# Recognizing an aromatic surface and a polar loop on a DM2 domain

Aromatic side chains are readily buried, whereas amides and charged groups give up their water at a cost. The site on this DM2 domain-containing protein from Petrosaviidae presented both problems: helices bearing phenylalanine, tryptophan and leucine lay beside a loop rich in asparagine and glutamine. The binder was an antibody Fv, numbered here sequentially along each chain. All structures and effects on binding were computed, not measured.

Target: MAECPKKVASLIDLANLPTTLREFVGQSQISRLGCFIRVWSYIKDHNLQDQNNKNLVNCDDKLKSILLGKPQVDLAELPMLIKLHFPTEPKR

Starting Fv: VH: EVQLVQSGAEVKKPGSSVKVSCKASGYTSLYYYMHWVRQAPGQGLEWIGEIFPMVGDTKYNQKFKDRATLTVDKSTSTAYMELSSLRSEDTAVYYCARPSSSLNSNALAVWGQGTLVTVSS VL: DIQMTQSPSSVSASVGDRVTITCKASQSIGDALAWYQQKPGKSPKLLIYKASTLASGVPSRFSDSGSGTDFTLTISSLQPEDFATYFCQQYYSDIRTFGGGTKVEIK

In the starting model, heavy Tyr31, Phe52, Met54 and Val55 covered the target's helical face around Phe36 and Trp40. Heavy Asn104 and Asn106 hydrogen-bonded to the polar loop, while heavy Glu50 and light Asp94 paired with target Lys54. Each design was made from, and compared with, the best so far, called the parent sequence.

## The helical face and the rim

The first design, with lysine in place of heavy Met54, was predicted to bind worse. Methionine in this CDR-H2 position had rested against target Phe36, and the variant could not be placed reliably. A charge was probably unwelcome beside the ring.

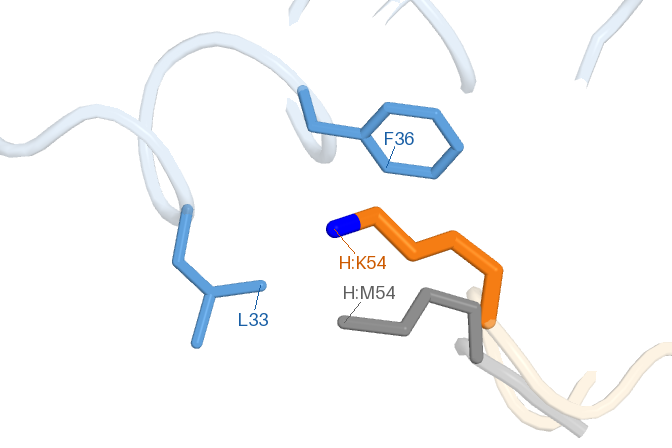
Lysine (orange) in place of heavy Met54 (gray), overlaid on the parent's pose, with target Leu33 and Phe36 (blue). These views use one predicted model apiece and draw its polar contacts as dashes; only those that persist from model to model count as bonds in the text.

Computed binding went up with arginine in place of light Tyr92, in CDR-L3, and the substitution entered the parent sequence. Both side chains lay against target Gln51, and elsewhere heavy Lys59 came near the similarly charged target Lys44. These contacts did not explain the gain.

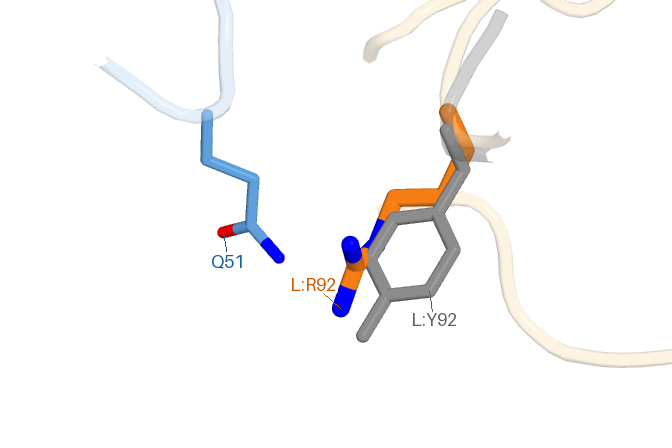
Arginine in place of light Tyr92, with target Gln51.

Glutamate in place of heavy Met54 was expected to give a weaker binder. As with lysine, no dependable pose emerged. Since either charge was unfavorable, the likely cost was the loss of nonpolar cover for target Phe36.

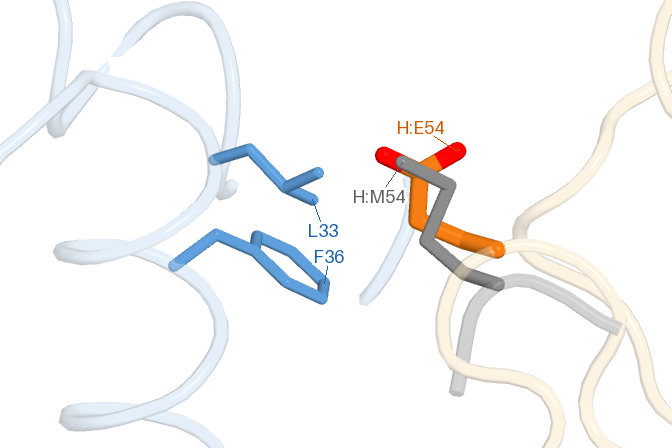
Glutamate in place of heavy Met54, with target Leu33 and Phe36.

A design with arginine in place of heavy Tyr32, in CDR-H1, was predicted to bind better and became the parent sequence. Tyrosine had leaned on target Asn55, whereas arginine formed a salt bridge to Asp74 on a target strand. That pairing plausibly outweighed the loss of a backbone hydrogen bond from heavy Tyr31 to target Asn55. Heavy Val55 also reached target Phe36, and heavy Lys59 no longer crowded target Lys44.

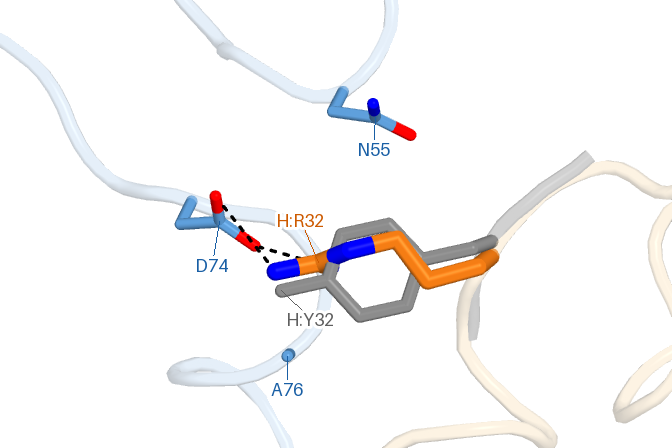
Arginine in place of heavy Tyr32, with target Asn55, Asp74 and Ala76.

## The heavy-chain loops across the site

With isoleucine in place of heavy Pro99, in CDR-H3, computed binding rose, and the substitution was kept. Proline had grazed target Asn55; isoleucine brushed target Asn53 and Lys54 as well. Heavy Asn106 gained a hydrogen bond to the backbone of target Gln51, suggesting that removing proline's constraint helped CDR-H3 settle.

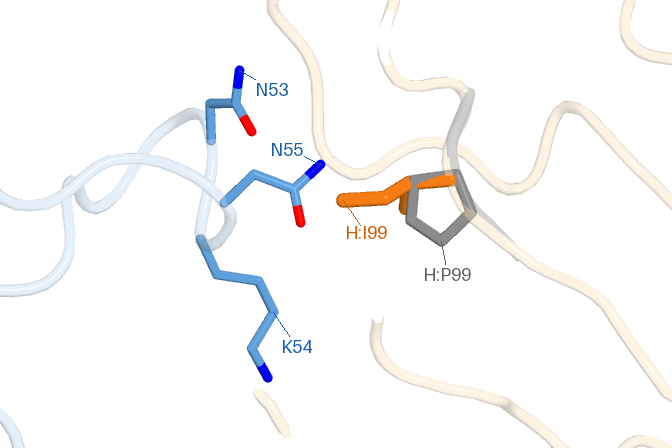
Isoleucine in place of heavy Pro99, with the earlier binder overlaid on the new pose beside target Asn53, Lys54 and Asn55.

Valine in place of heavy Met54 lowered computed binding. It still met target Phe36, but heavy Asp57 lost contact with target Trp40. Nonpolar character alone seemed insufficient, perhaps because the short, branched side chain lacked methionine's reach.

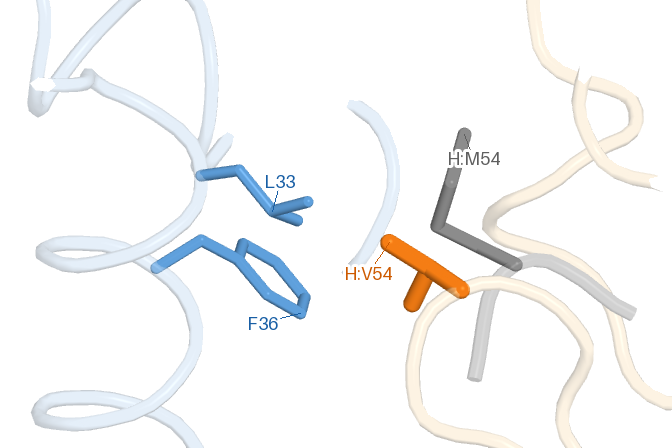
Valine in place of heavy Met54, with target Leu33 and Phe36.

Phenylalanine in place of heavy Tyr33, in CDR-H1, left predicted binding about the same, so tyrosine stayed. The ring still lay against target Trp40 and Lys54, although the hydrogen bond to target Gln49 disappeared, as did the contact between heavy Asp57 and target Trp40. The hydroxyl apparently added little, as can happen when water is an equally good partner.

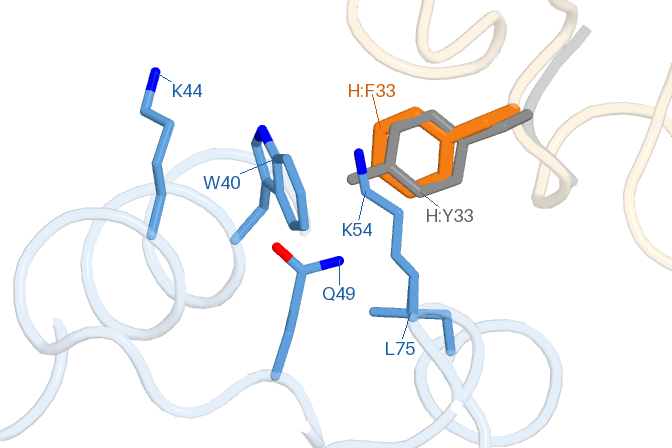
Phenylalanine in place of heavy Tyr33, with target Trp40, Lys44, Gln49, Lys54 and Leu75.

The design carrying glutamine in place of heavy Arg32 was expected to be a weaker binder. The neutral amide lost the salt bridge to target Asp74 and only skimmed target Asn55. New hydrogen bonds, from the heavy Ser100 backbone to target Asn53 and from heavy Ser101 to target Asn55 and Asp74, seemingly could not replace the charge pair.

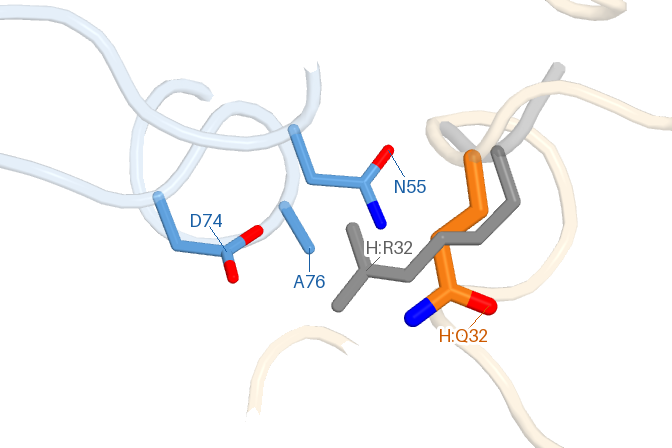
Glutamine in place of heavy Arg32, with target Asn55, Asp74 and Ala76.

Computed binding was essentially unchanged by phenylalanine in place of heavy Met54, and the parent sequence kept methionine. The ring maintained contact with target Phe36 and extended to target Leu33. Taken together, the substitutions here suggested a need for a fairly large nonpolar side chain, whether flexible or aromatic.

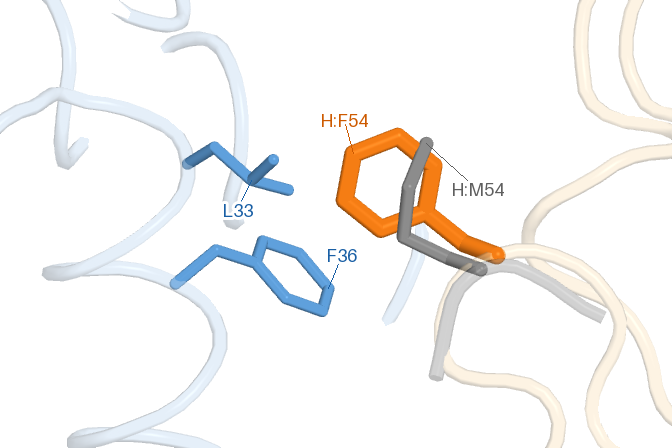
Phenylalanine in place of heavy Met54, with target Leu33 and Phe36.

With isoleucine in place of heavy Phe52, in CDR-H2, the Fv was predicted to bind worse. Phenylalanine had spanned target Phe36, Trp40 and Leu75, but isoleucine reached only Trp40. Heavy Tyr31 also parted from target Ala76, and heavy Met54 from target Phe36. Heavy Arg32 picked up target Ala76, and heavy Tyr33 gained contact with target Leu75 and a backbone hydrogen bond to target Asn55, yet these adjustments apparently fell short of what the broad ring had provided.

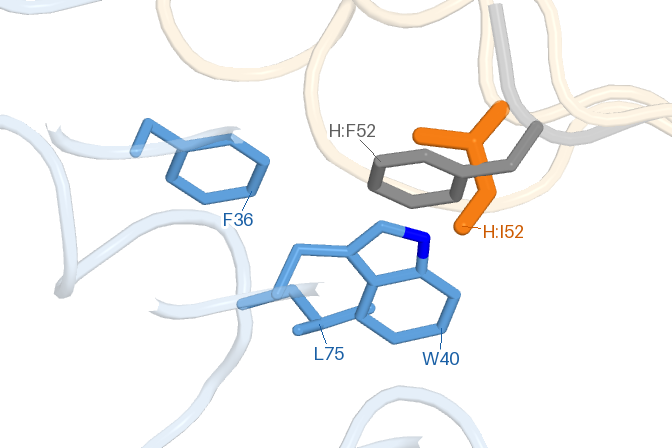
Isoleucine in place of heavy Phe52, with target Phe36, Trp40 and Leu75.

## Along the polar loop

Tyrosine in place of heavy Ser100, in CDR-H3, brought computed binding down. Serine had been in marginal contact with target Asn55, and tyrosine found no lasting partner on the target. Its bulk may have disturbed CDR-H3, though the contacts left the cause unclear.

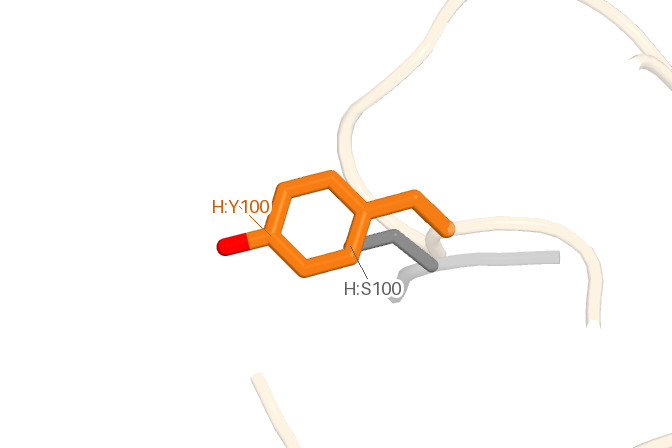
Tyrosine in place of heavy Ser100, with no target residue near enough to be drawn.

A design combining tryptophan in place of heavy Tyr33 with glutamine in place of light Arg92 was predicted to bind far worse. Tryptophan stayed against target Trp40 and Lys54 without the hydrogen bond to target Gln49, while glutamine lost arginine's faint contact with target Gln51. Phenylalanine had shed that hydrogen bond harmlessly, so the indole's size or the missing positive charge seemed likelier causes. Their effects could not be separated.

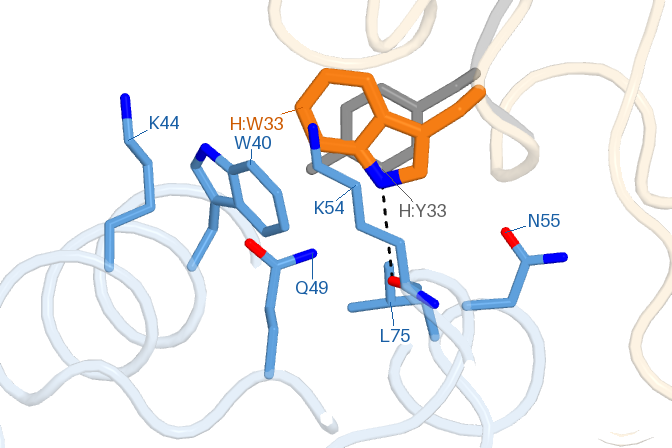
Tryptophan in place of heavy Tyr33, with target Trp40, Lys44, Gln49, Lys54, Asn55 and Leu75.

Tyrosine in place of heavy Asn106, in CDR-H3, sent computed binding sharply down. Asparagine had hydrogen-bonded to the backbones of target Gln51 and Lys54, paired its own backbone with that of target Asn52, and nestled against target Asn53 and Lys54. Tyrosine retained only the Asn53 contact. The pose shifted, with light Asp94 pressing against target Lys54 and heavy Arg32 leaving target Asn55. A compact amide, able to donate and accept hydrogen bonds, probably fitted this loop in a way the ring could not.

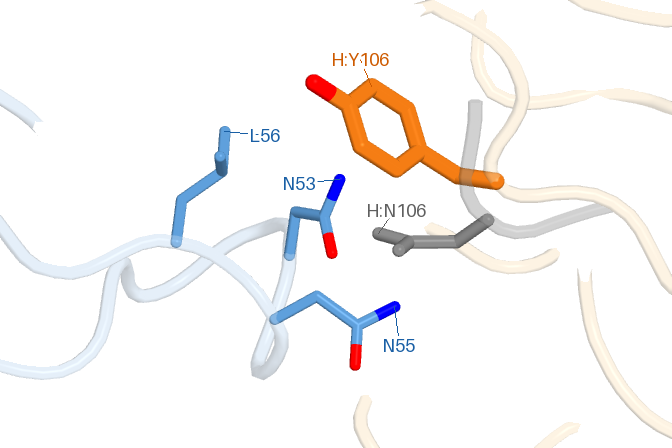
Tyrosine in place of heavy Asn106, with the earlier binder overlaid on the new pose beside target Asn53, Asn55 and Leu56.

## The charged residues of the site

Glutamate in place of both heavy Ser101 and light Asp94 was expected to make a stronger binder, and both substitutions were carried forward. In CDR-H3, serine had grazed target Asn55, whereas glutamate had no consistent target contact. In CDR-L3, the salt bridge to target Lys54 gave way to glancing contacts with target Lys44 and Lys54. Heavy Tyr33 gained a hydrogen bond to target Lys44, but this design alone could not assign credit to either substitution.

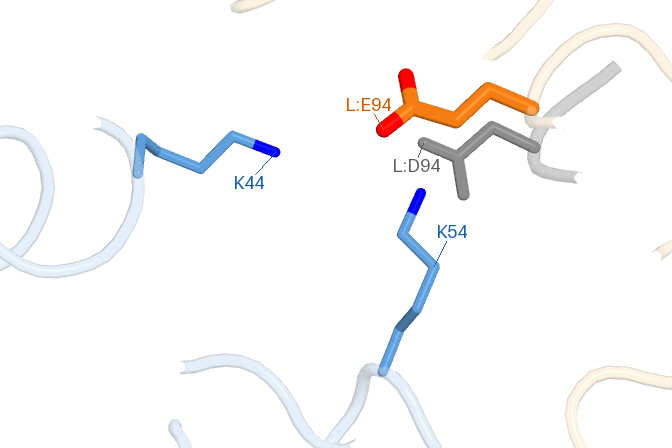
Glutamate in place of light Asp94, with target Lys44 and Lys54.

Restoring aspartate in place of light Glu94 made little difference to computed binding, so the parent sequence retained glutamate. The salt bridge to target Lys54 returned without evident benefit. This pointed to heavy Glu101 as the source of the preceding gain, possibly through loop shape or longer-range electrostatics, since no direct contact accounted for it.

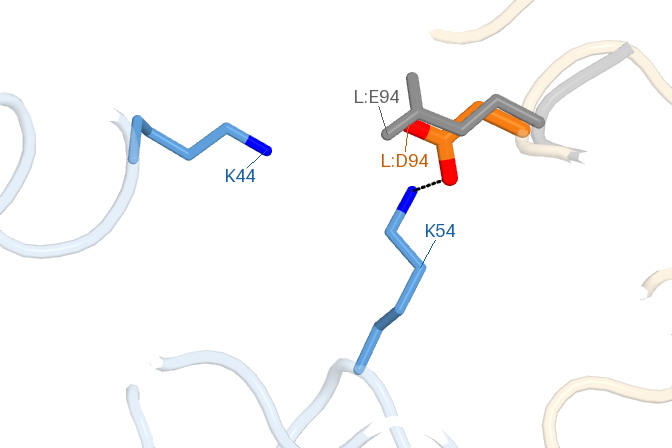
Aspartate in place of light Glu94, with target Lys44 and Lys54.

With tyrosine back in place of heavy Arg32, the design was expected to be a much weaker binder. Tyrosine lay against target Asn55 and Ala76, and heavy Tyr31 recovered its backbone hydrogen bond to Asn55, but the salt bridge to target Asp74 was gone. So were the contact of heavy Thr28 with target Ala76 and the hydrogen bonds of heavy Tyr33 and Asp57 to target Lys44 and Trp40, respectively. Like the glutamine result, this argued for a positive charge facing Asp74.

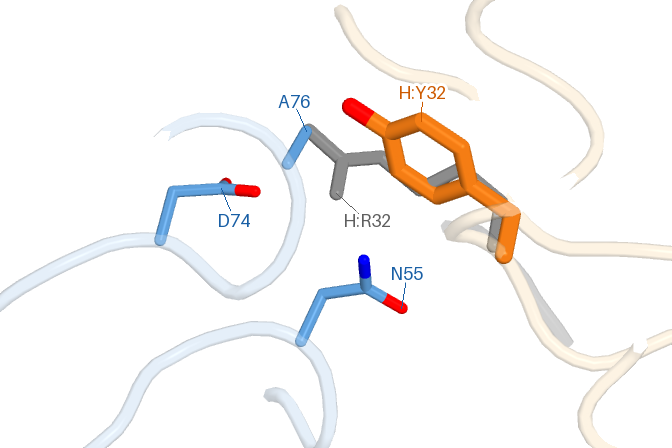
Tyrosine in place of heavy Arg32, with target Asn55, Asp74 and Ala76.

## The interface as a whole

The best design carried heavy Arg32, Ile99 and Glu101 with light Arg92 and Glu94. It was predicted to bind far better than the starting Fv, and its interface was modelled with confidence.

Final Fv: VH: EVQLVQSGAEVKKPGSSVKVSCKASGYTSLYRYMHWVRQAPGQGLEWIGEIFPMVGDTKYNQKFKDRATLTVDKSTSTAYMELSSLRSEDTAVYYCARISESLNSNALAVWGQGTLVTVSS VL: DIQMTQSPSSVSASVGDRVTITCKASQSIGDALAWYQQKPGKSPKLLIYKASTLASGVPSRFSDSGSGTDFTLTISSLQPEDFATYFCQQYRSEIRTFGGGTKVEIK

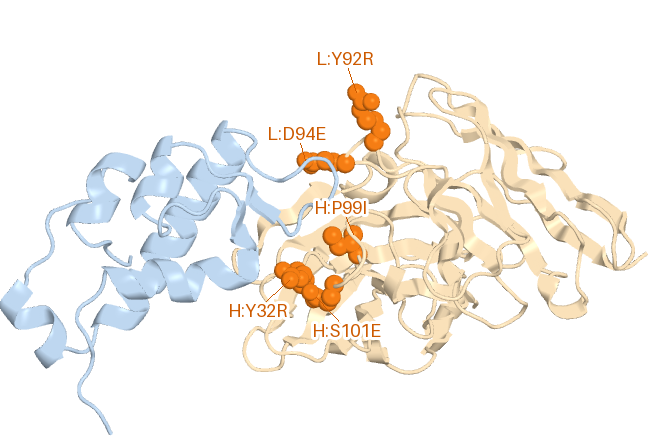
The final complex, with the target pale blue, the binder pale orange and the side chains that differ from the start as orange spheres.

On the target's helical face, the predictions favored broad nonpolar cover: an aromatic ring at heavy 52 across Phe36, Trp40 and Leu75, and methionine or phenylalanine at heavy 54. Tyrosine or phenylalanine served at heavy 33. On the polar side, they favored arginine at heavy 32 opposite target Asp74, asparagine at heavy 106 along the loop backbone, and isoleucine over proline at heavy 99. Either acidic residue suited light 94, while the preferences for light Arg92 and, by inference, heavy Glu101 lacked a clear structural explanation. The predictions weighed against a charged or short side chain at heavy 54, isoleucine at heavy 52, neutral replacements for heavy Arg32, bulky rings at heavy 100 or 106, and heavy Trp33 combined with light Gln92.